# Fitting a minibinder to a hemerythrin-like protein surface

A surface that mixes oily and charged groups poses an awkward chemical problem: a binder must shield the nonpolar parts from water without stranding the charges beside them. The site considered here, on a hemerythrin-like domain-containing protein from Ceratobasidiaceae, was such a surface, with alanines, valines and prolines lying among glutamates, arginines and amides. All structures and binding outcomes below were computed, and none rests on experimental measurement.

Target sequence: MCSLSVIPTIPGIPTDLSTIDYVEAYPYDTAFMHNCLIRAFNQIGAASMKVLPVEMVNFVKYVDAFCETLRRHCEGENKIIFPRLSASIALDGEDNKELLGFLERVENWVQEAVRIPEKVDLIELVTAMEIMAPVLSKNMHGQVNHMSSSALRSSLSGPELRALVNDDIAWIAQNSRMEYFLPFLVLHHDFSTNEAWPGLPDEAKSALPELVAANSECWNYAPFNLSGQPQR

Starting binder sequence: PRHERLFEGKSISNMSPEQLRELFEILLRVFKAILEMAGVEITEEQIERVRDSSEREIEAAMQYRRAEERLAA

Computed backbone of the complex, before any changes:
Amino acid sequence: MCSLSVIPTIPGIPTDLSTIDYVEAYPYDTAFMHNCLIRAFNQIGAASMKVLPVEMVNFVKYVDAFCETLRRHCEGENKIIFPRLSASIALDGEDNKELLGFLERVENWVQEAVRIPEKVDLIELVTAMEIMAPVLSKNMHGQVNHMSSSALRSSLSGPELRALVNDDIAWIAQNSRMEYFLPFLVLHHDFSTNEAWPGLPDEAKSALPELVAANSECWNYAPFNLSGQPQR
Amino acid sequence: PRHERLFEGKSISNMSPEQLRELFEILLRVFKAILEMAGVEITEEQIERVRDSSEREIEAAMQYRRAEERLAA
């Protein structure tokens, strides 16, 4: 599988996004989240070429974490955030629906891999991922490109956008398995591009070592460790 | 089917029910902290949903473990 490009880091952004108006910060927040998803896509592709039967249970957990994270991210945008944005940005909601349609095939692969783990079909996984790849890349890059500060300000203020994103965070927390979602974010984020993201409360930061350890072999597929160092 | 029953992970699959409960109490504290950061009032329904989900995961893990032990015999 070919690797997808991450969204480029824009020079001069503040280390801590909380120091600027949130309509200026939100596109970077979105780009960091999208890059976590892009990196996970690339890791699945690389691992699918060499995963061994003894590793399969943990590899499927990793793929499942990607699926849940991508689905909840897109659903939260469509349900909570995009309805309040201008029509030009809100059209990304149809792109999210298209992406989730392709994701369904990967999710079906996960369900079959759980049901009959001794007959896992890696060719089907690679096929489903390759079919999804162009739509995923277009969606992840396109949404950020559509989020100019002027477009966002035409719909709502920074504090109003902050409130919507907080509602989305709460919805994701209620609808996702936090023992997978939180390690996923931290282990797919490139801390060299921004040390403060993601903005987690202290209790979540303190729990991360135990959450990662609880599924440590699943997280061996991630591109970074908890120290932010690349892993091989 | 729910994704939390995917596979026996080496770490979670090897935890006792007590260790799993301790892990899920950590997750409940994290859940509360995230809601507080988001400025969303924490309701008893939200807390109970998280607790119920955790207990179902423990029960499923134990049932799966018992089924695998019978097949290996």

The 73-residue binder presented an N-terminal loop and two helices. Each trial applied one or more mutations to the running best and was judged against it. Mutations always refer to the binder.

## The helical core and its rim

Trial 1 made V30G+L35V+A38T in the first helix, where Val30 rested on target Ala204, Leu35 on target Ala170 and Ala38 on target Asn166. With these mutations, predicted binding fell sharply. Gly30 and Val35 only grazed the target, although Thr38 reached both Asn166 and Ile169. Target alanines offer little protruding surface, so shortening their partners probably left gaps. Glycine and β-branched residues also tend to weaken helices, but no single mutation could be blamed.

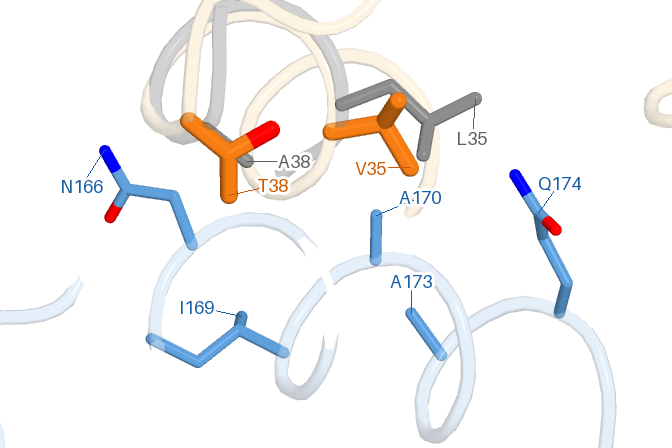
A38T and L35V near target Asn166, Ile169, Ala170 and Ala173, with old side chains gray, new ones orange and target residues blue. The close-ups each come from a single predicted structure, whose polar contacts are dashed; the description keeps to bonds found in a majority of the models.

Trial 2 made Q46M in the second helix, where Gln46 lay against target Gln174. With Q46M applied, binding was presumably enhanced, and this became the running best. Met46 kept the same partner, perhaps covering its methylene groups with less cost in shedding water than an amide would pay. Elsewhere, binder Ile12 reached target Glu179, binder Tyr64 hydrogen-bonded to target Asp64, and binder Arg70 met target Pro117, so a subtle resettling may also have contributed.

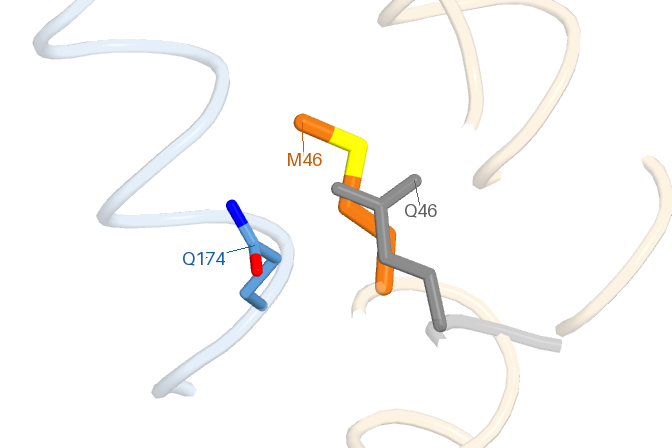
Q46M beside target Gln174.

Trial 3 combined A33W+E57H. Ala33, in the first helix, sat against target Pro201 and Glu203. Glu57, in the second, formed a salt bridge with target Arg177 but lay close to the like charge of target Glu179. The variant was classified as strongly affinity-reducing in the prediction. Trp33 touched Glu203 but not Pro201, while His57 exchanged the salt bridge for a hydrogen bond to Glu179. An indole may have been too bulky for the alanine's place, and relieving the repulsion had also cost an attraction.

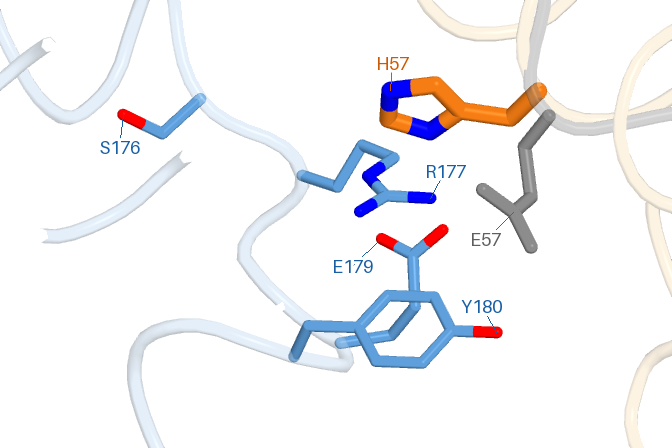
E57H beside target Arg177 and Glu179.

## The N-terminal loop and first helix

Trial 4 made S11T in the loop, where Ser11 brushed target Lys61, Ala214 and Asn215. Binding was predicted to be comparable, and the running best stood. Thr11 remained marginal, near target Ala213, Ala214 and Ser216, and binder Ile12 lost touch with target Glu179. The added methyl group apparently found little to cover.

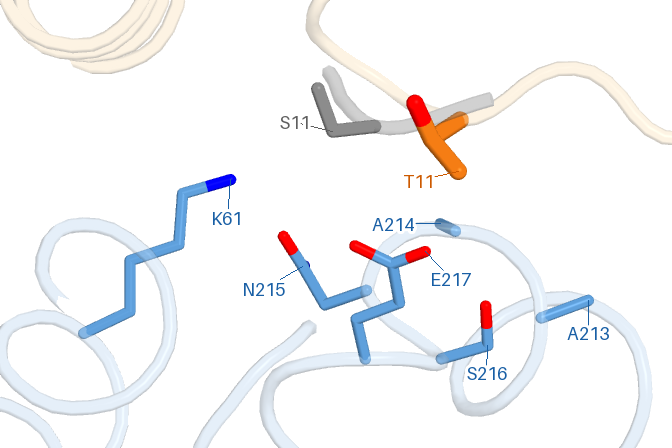
S11T near target Lys61 and Ala213 through Glu217.

Trial 5 made H3Y+R29E+M37Q. In the loop, His3 lay on target Pro209; in the first helix, Arg29 had no lasting partner and Met37 lay on target Pro201. Binding was expected to increase, and all three mutations were carried forward. Tyr3 covered target Ser206 and Ala207 and hydrogen-bonded to target Glu203, which Glu29 only skimmed. Gln37 retained Pro201 and added a hydrogen bond to the backbone of target Gly199. Side chains offering both packing surface and a polar tip plausibly suited this rim, although their contributions were not separated. The gain came despite the loss of binder Glu57's salt bridge, which reappeared in later models.

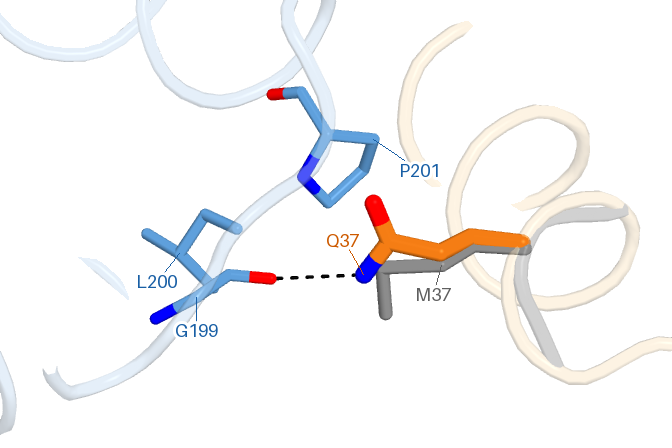
M37Q beside target Gly199, Leu200 and Pro201.

Trial 6 made F24Y at a first-helix position with no consistent target contact. With F24Y applied, binding was presumably maintained, and the mutation was not kept. Tyr24 leaned on target Glu179 and hydrogen-bonded to it. Such a bond may merely have replaced those that both groups already made with water.

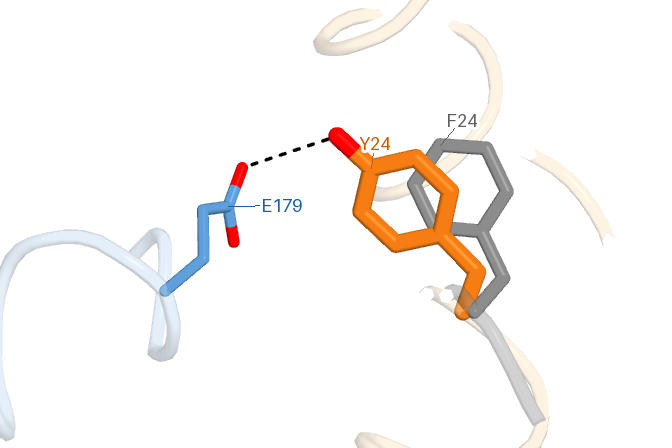
F24Y beside target Glu179.

## Around target Asn175, Glu179 and Glu210

Trial 7 paired R5G+A60L. Arg5, in the loop, only brushed target Glu210, and Ala60, in the second helix, had no steady partner. The prediction classed the pair as affinity-enhancing, making it the running best. The Gly5 backbone hydrogen-bonded to Glu210, Leu60 settled against target Arg177, and binder Arg49 gained a hydrogen bond to target Asn175. Glycine may have let the loop turn its backbone toward the carboxylate, while leucine could cover the arginine's aliphatic stem. Either or both could have supplied the gain.

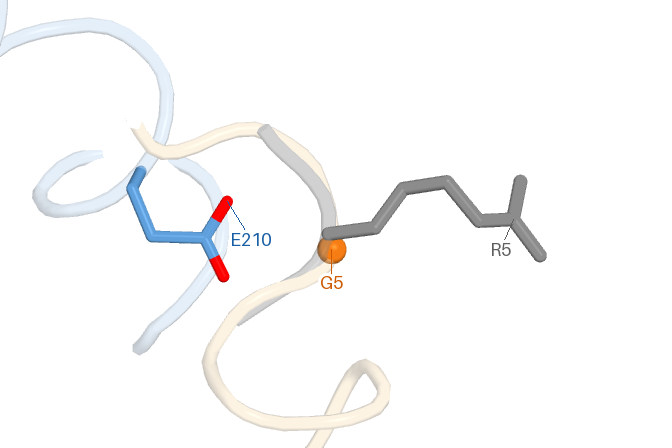
R5G beside target Glu210.

Trial 8 made R49K in the second helix, replacing the arginine bonded to target Asn175. Binding was likely to be comparable, so Arg49 stayed. Lys49 made the same hydrogen bond, suggesting that either long donor could serve.

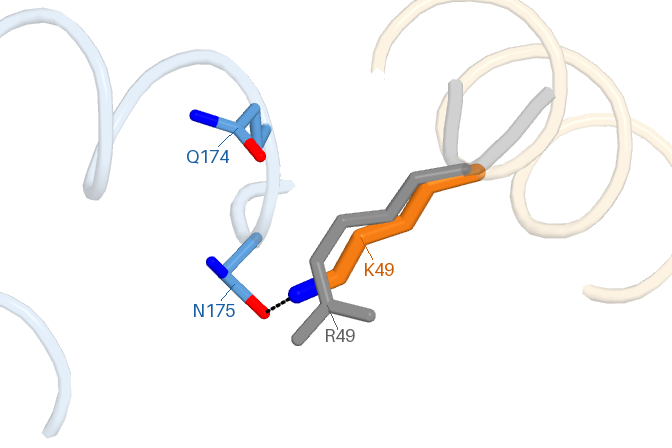
R49K beside target Gln174 and Asn175.

Trial 9 revisited S11T, with Ser11 now just touching target Ala214. Binding was expected to stay level with the running best, which was retained. Thr11 sat more fully on Ala214 and binder Met15 joined it there, but binder Phe7 lost its backbone hydrogen bond to target Glu210. These small changes may have cancelled.

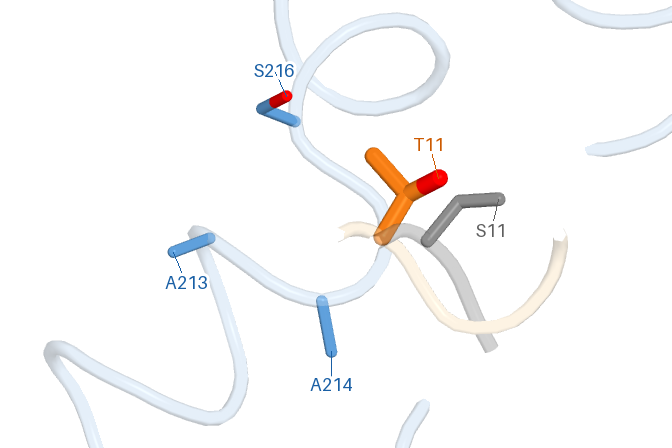
S11T near target Ala213, Ala214 and Ser216.

Trial 10 returned to F24Y, with Phe24 now grazing target Glu179. Predicted binding was maintained, and Phe24 stayed. Tyr24 lay against Glu179 without a hydrogen bond, while the bonds from binder Phe7 to target Glu210 and binder Arg49 to target Asn175 disappeared. In neither background did the hydroxyl offer an evident advantage.

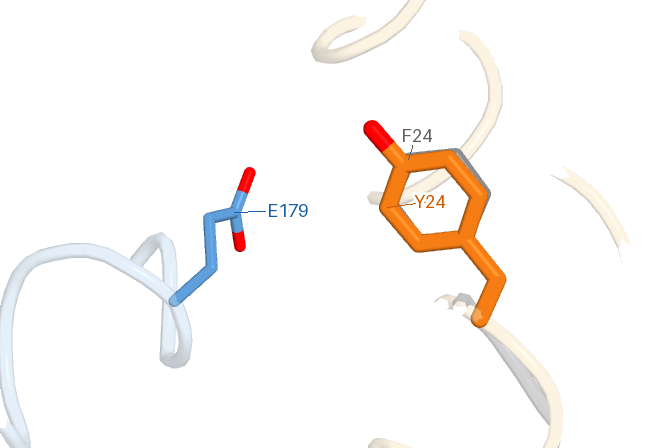
F24Y next to target Glu179.

Trial 11 made Y3F+E4D+V30T. Tyr3 covered target Ser206 and Ala207, Glu4 scarcely reached target Glu210, and Val30 rested on target Glu203 and Ala204. This variant was predicted to reduce affinity and was set aside. Phe3 moved onto Glu210, and Asp4 made a backbone hydrogen bond there while bringing a like charge close. Thr30 kept only Ala204. Binder Phe7 lost its bond to Glu210, and binder Ile12 no longer packed against target Ala214. Repulsion, a disturbed loop and a hydroxyl in place of a packing methyl were all plausible costs.

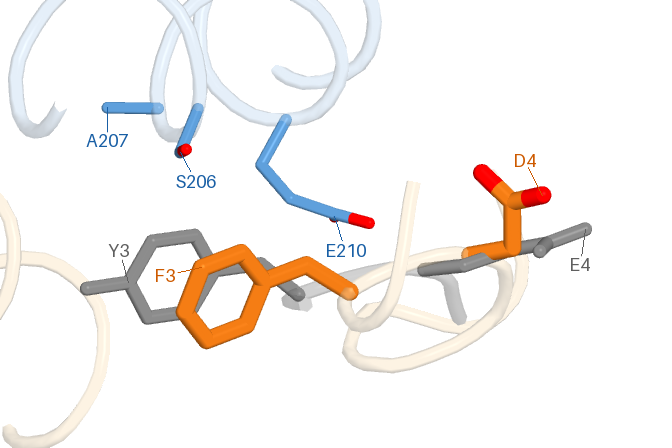
Y3F and E4D near target Ser206, Ala207 and Glu210.

## Along the second helix

Trial 12 made A67F, where Ala67 nestled against target Val114 and Pro117. With this change, binding was likely to be poorer, so Ala67 stayed. Phe67 kept both partners and also reached target Met56, Val57, Val60 and Ala113. However, binder Glu68 lost its salt bridge to target Lys61, and binder Leu71 left target Glu118. The ring suited the nonpolar patch chemically, but its bulk probably displaced the neighboring side chains from their partners.

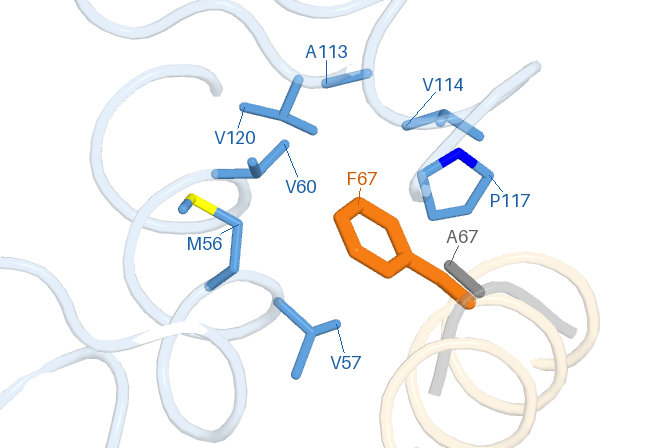
A67F among target Met56, Val57, Val60, Ala113, Val114 and Pro117.

Trial 13 made E57N+Y64H+R70P. Glu57 paired with target Arg177. Tyr64 covered target Val57, Lys61 and Val114 and hydrogen-bonded to target Asp64. Arg70 lay on target Pro117 and formed a salt bridge with target Glu118. Binding was expected to decrease greatly, and the variant was dropped. None of the replacements held a steady target contact. Asparagine lacked the charge, histidine lacked tyrosine's reach, and proline probably distorted the helix, though their separate costs were unknown.

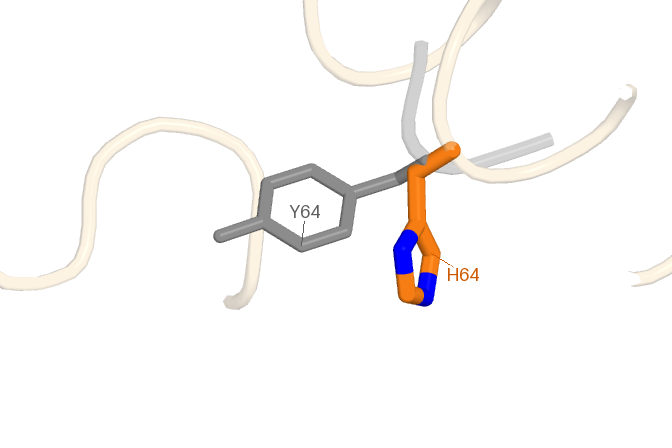
Y64H, with the old binder laid onto the new pose and no target residue close enough to be drawn.

Trial 14 combined R49K+L60Y, altering the partners of target Asn175 and Arg177, respectively. Binding was presumably maintained, leaving the running best unchanged. Lys49 preserved the hydrogen bond, and Tyr60 lay against Arg177 as leucine had. That arginine seemed to accept either an aliphatic or an aromatic neighbor.

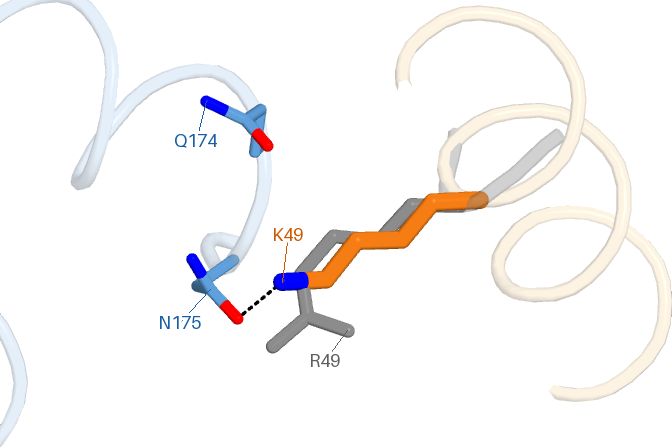
R49K near target Gln174 and Asn175.

## The outer edges of the interface

Trial 15 made R2N+Q37N. Arg2, in the loop, skimmed target Glu203 and Ser206, while Gln37 lay on target Pro201 and bonded to the backbone of target Gly199. The prediction classed the pair as affinity-neutral, and it was not adopted. Asn2 had no lasting contact, and the shorter Asn37 kept Pro201 but lost the hydrogen bond. That bond therefore appeared dispensable, which cautioned against crediting it for the gain in trial 5.

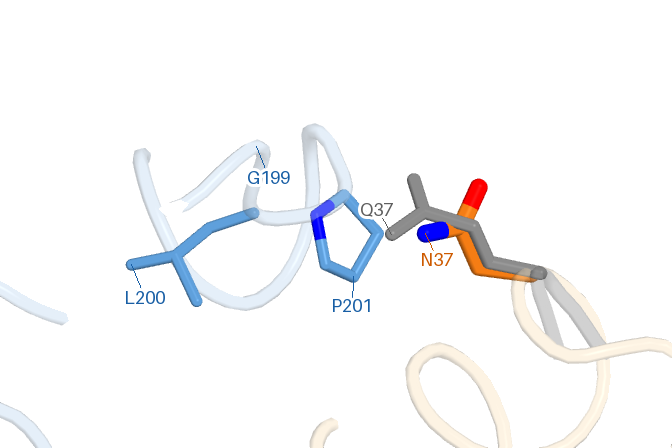
Q37N beside target Gly199, Leu200 and Pro201.

Trial 16 made F7W+E68L+R70N. Phe7 lay against target Glu210 and bonded to it through the backbone. Glu68 touched target Val57 and paired with target Lys61, while Arg70 touched target Pro117 and paired with target Glu118. Binding was likely to be poorer, and the running best stood. The binder shifted position: Trp7 only grazed target Ala213, Leu68 and Asn70 had no steady partners, and binder Tyr3 left target Ser206 and Ala207. Removing the salt bridges while enlarging a loop residue may have loosened both ends of the binder.

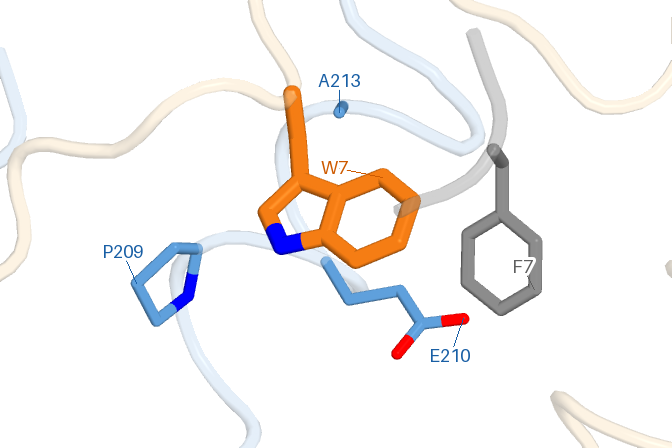
F7W near target Pro209, Glu210 and Ala213, with the old binder laid onto the new pose.

## What the target asked of a binder

The overall best design came from trial 7 and carried H3Y+R5G+R29E+M37Q+Q46M+A60L. Its interface was modelled with confidence, and its predicted binding was far better than that of the starting binder.

Final binder sequence: PRYEGLFEGKSISNMSPEQLRELFEILLEVFKAILEQAGVEITEEMIERVRDSSEREIELAMQYRRAEERLAA

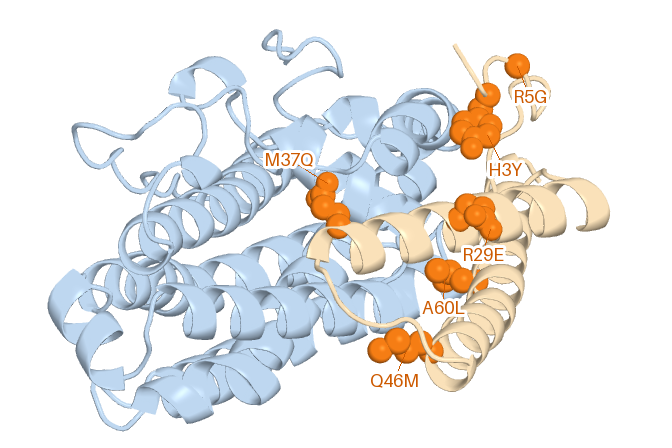
The whole final complex, with the target pale blue, the binder pale orange and side chains that differ from the start shown as orange spheres.

The predictions favored a nonpolar first-helix face, with binder Leu27 on target Met178 and Leu211, Val30 on Ala204, Phe31 on Ala173, Ala33 and Ile34 on Pro201, and Leu35 on Ala170. In the loop, they favored binder Tyr3 over target Ser206 and Ala207, Ile12 on Ala214, and the backbone around Gly5 and Phe7 facing Glu210.

Along the second helix, methionine at binder position 46, against target Gln174, was the only gain isolated to one mutation. Position 49 accepted arginine or lysine, and position 60 leucine or tyrosine. The favored arrangement also kept binder Tyr64 reaching target Asp64, a small residue at 67, and complementary charges: binder Glu57, Glu68 and Arg70 opposite target Arg177, Lys61 and Glu118, respectively.

The predictions argued most directly against a bulky ring at binder position 67. On evidence from combined mutations only, they also disfavored smaller or more polar residues in the first-helix core, tryptophan at 7 or 33, an acid close to target Glu210, proline in the second helix, and removal of the charge pairs. Added contacts were no guarantee of better predicted binding, particularly when they came at the expense of existing ones.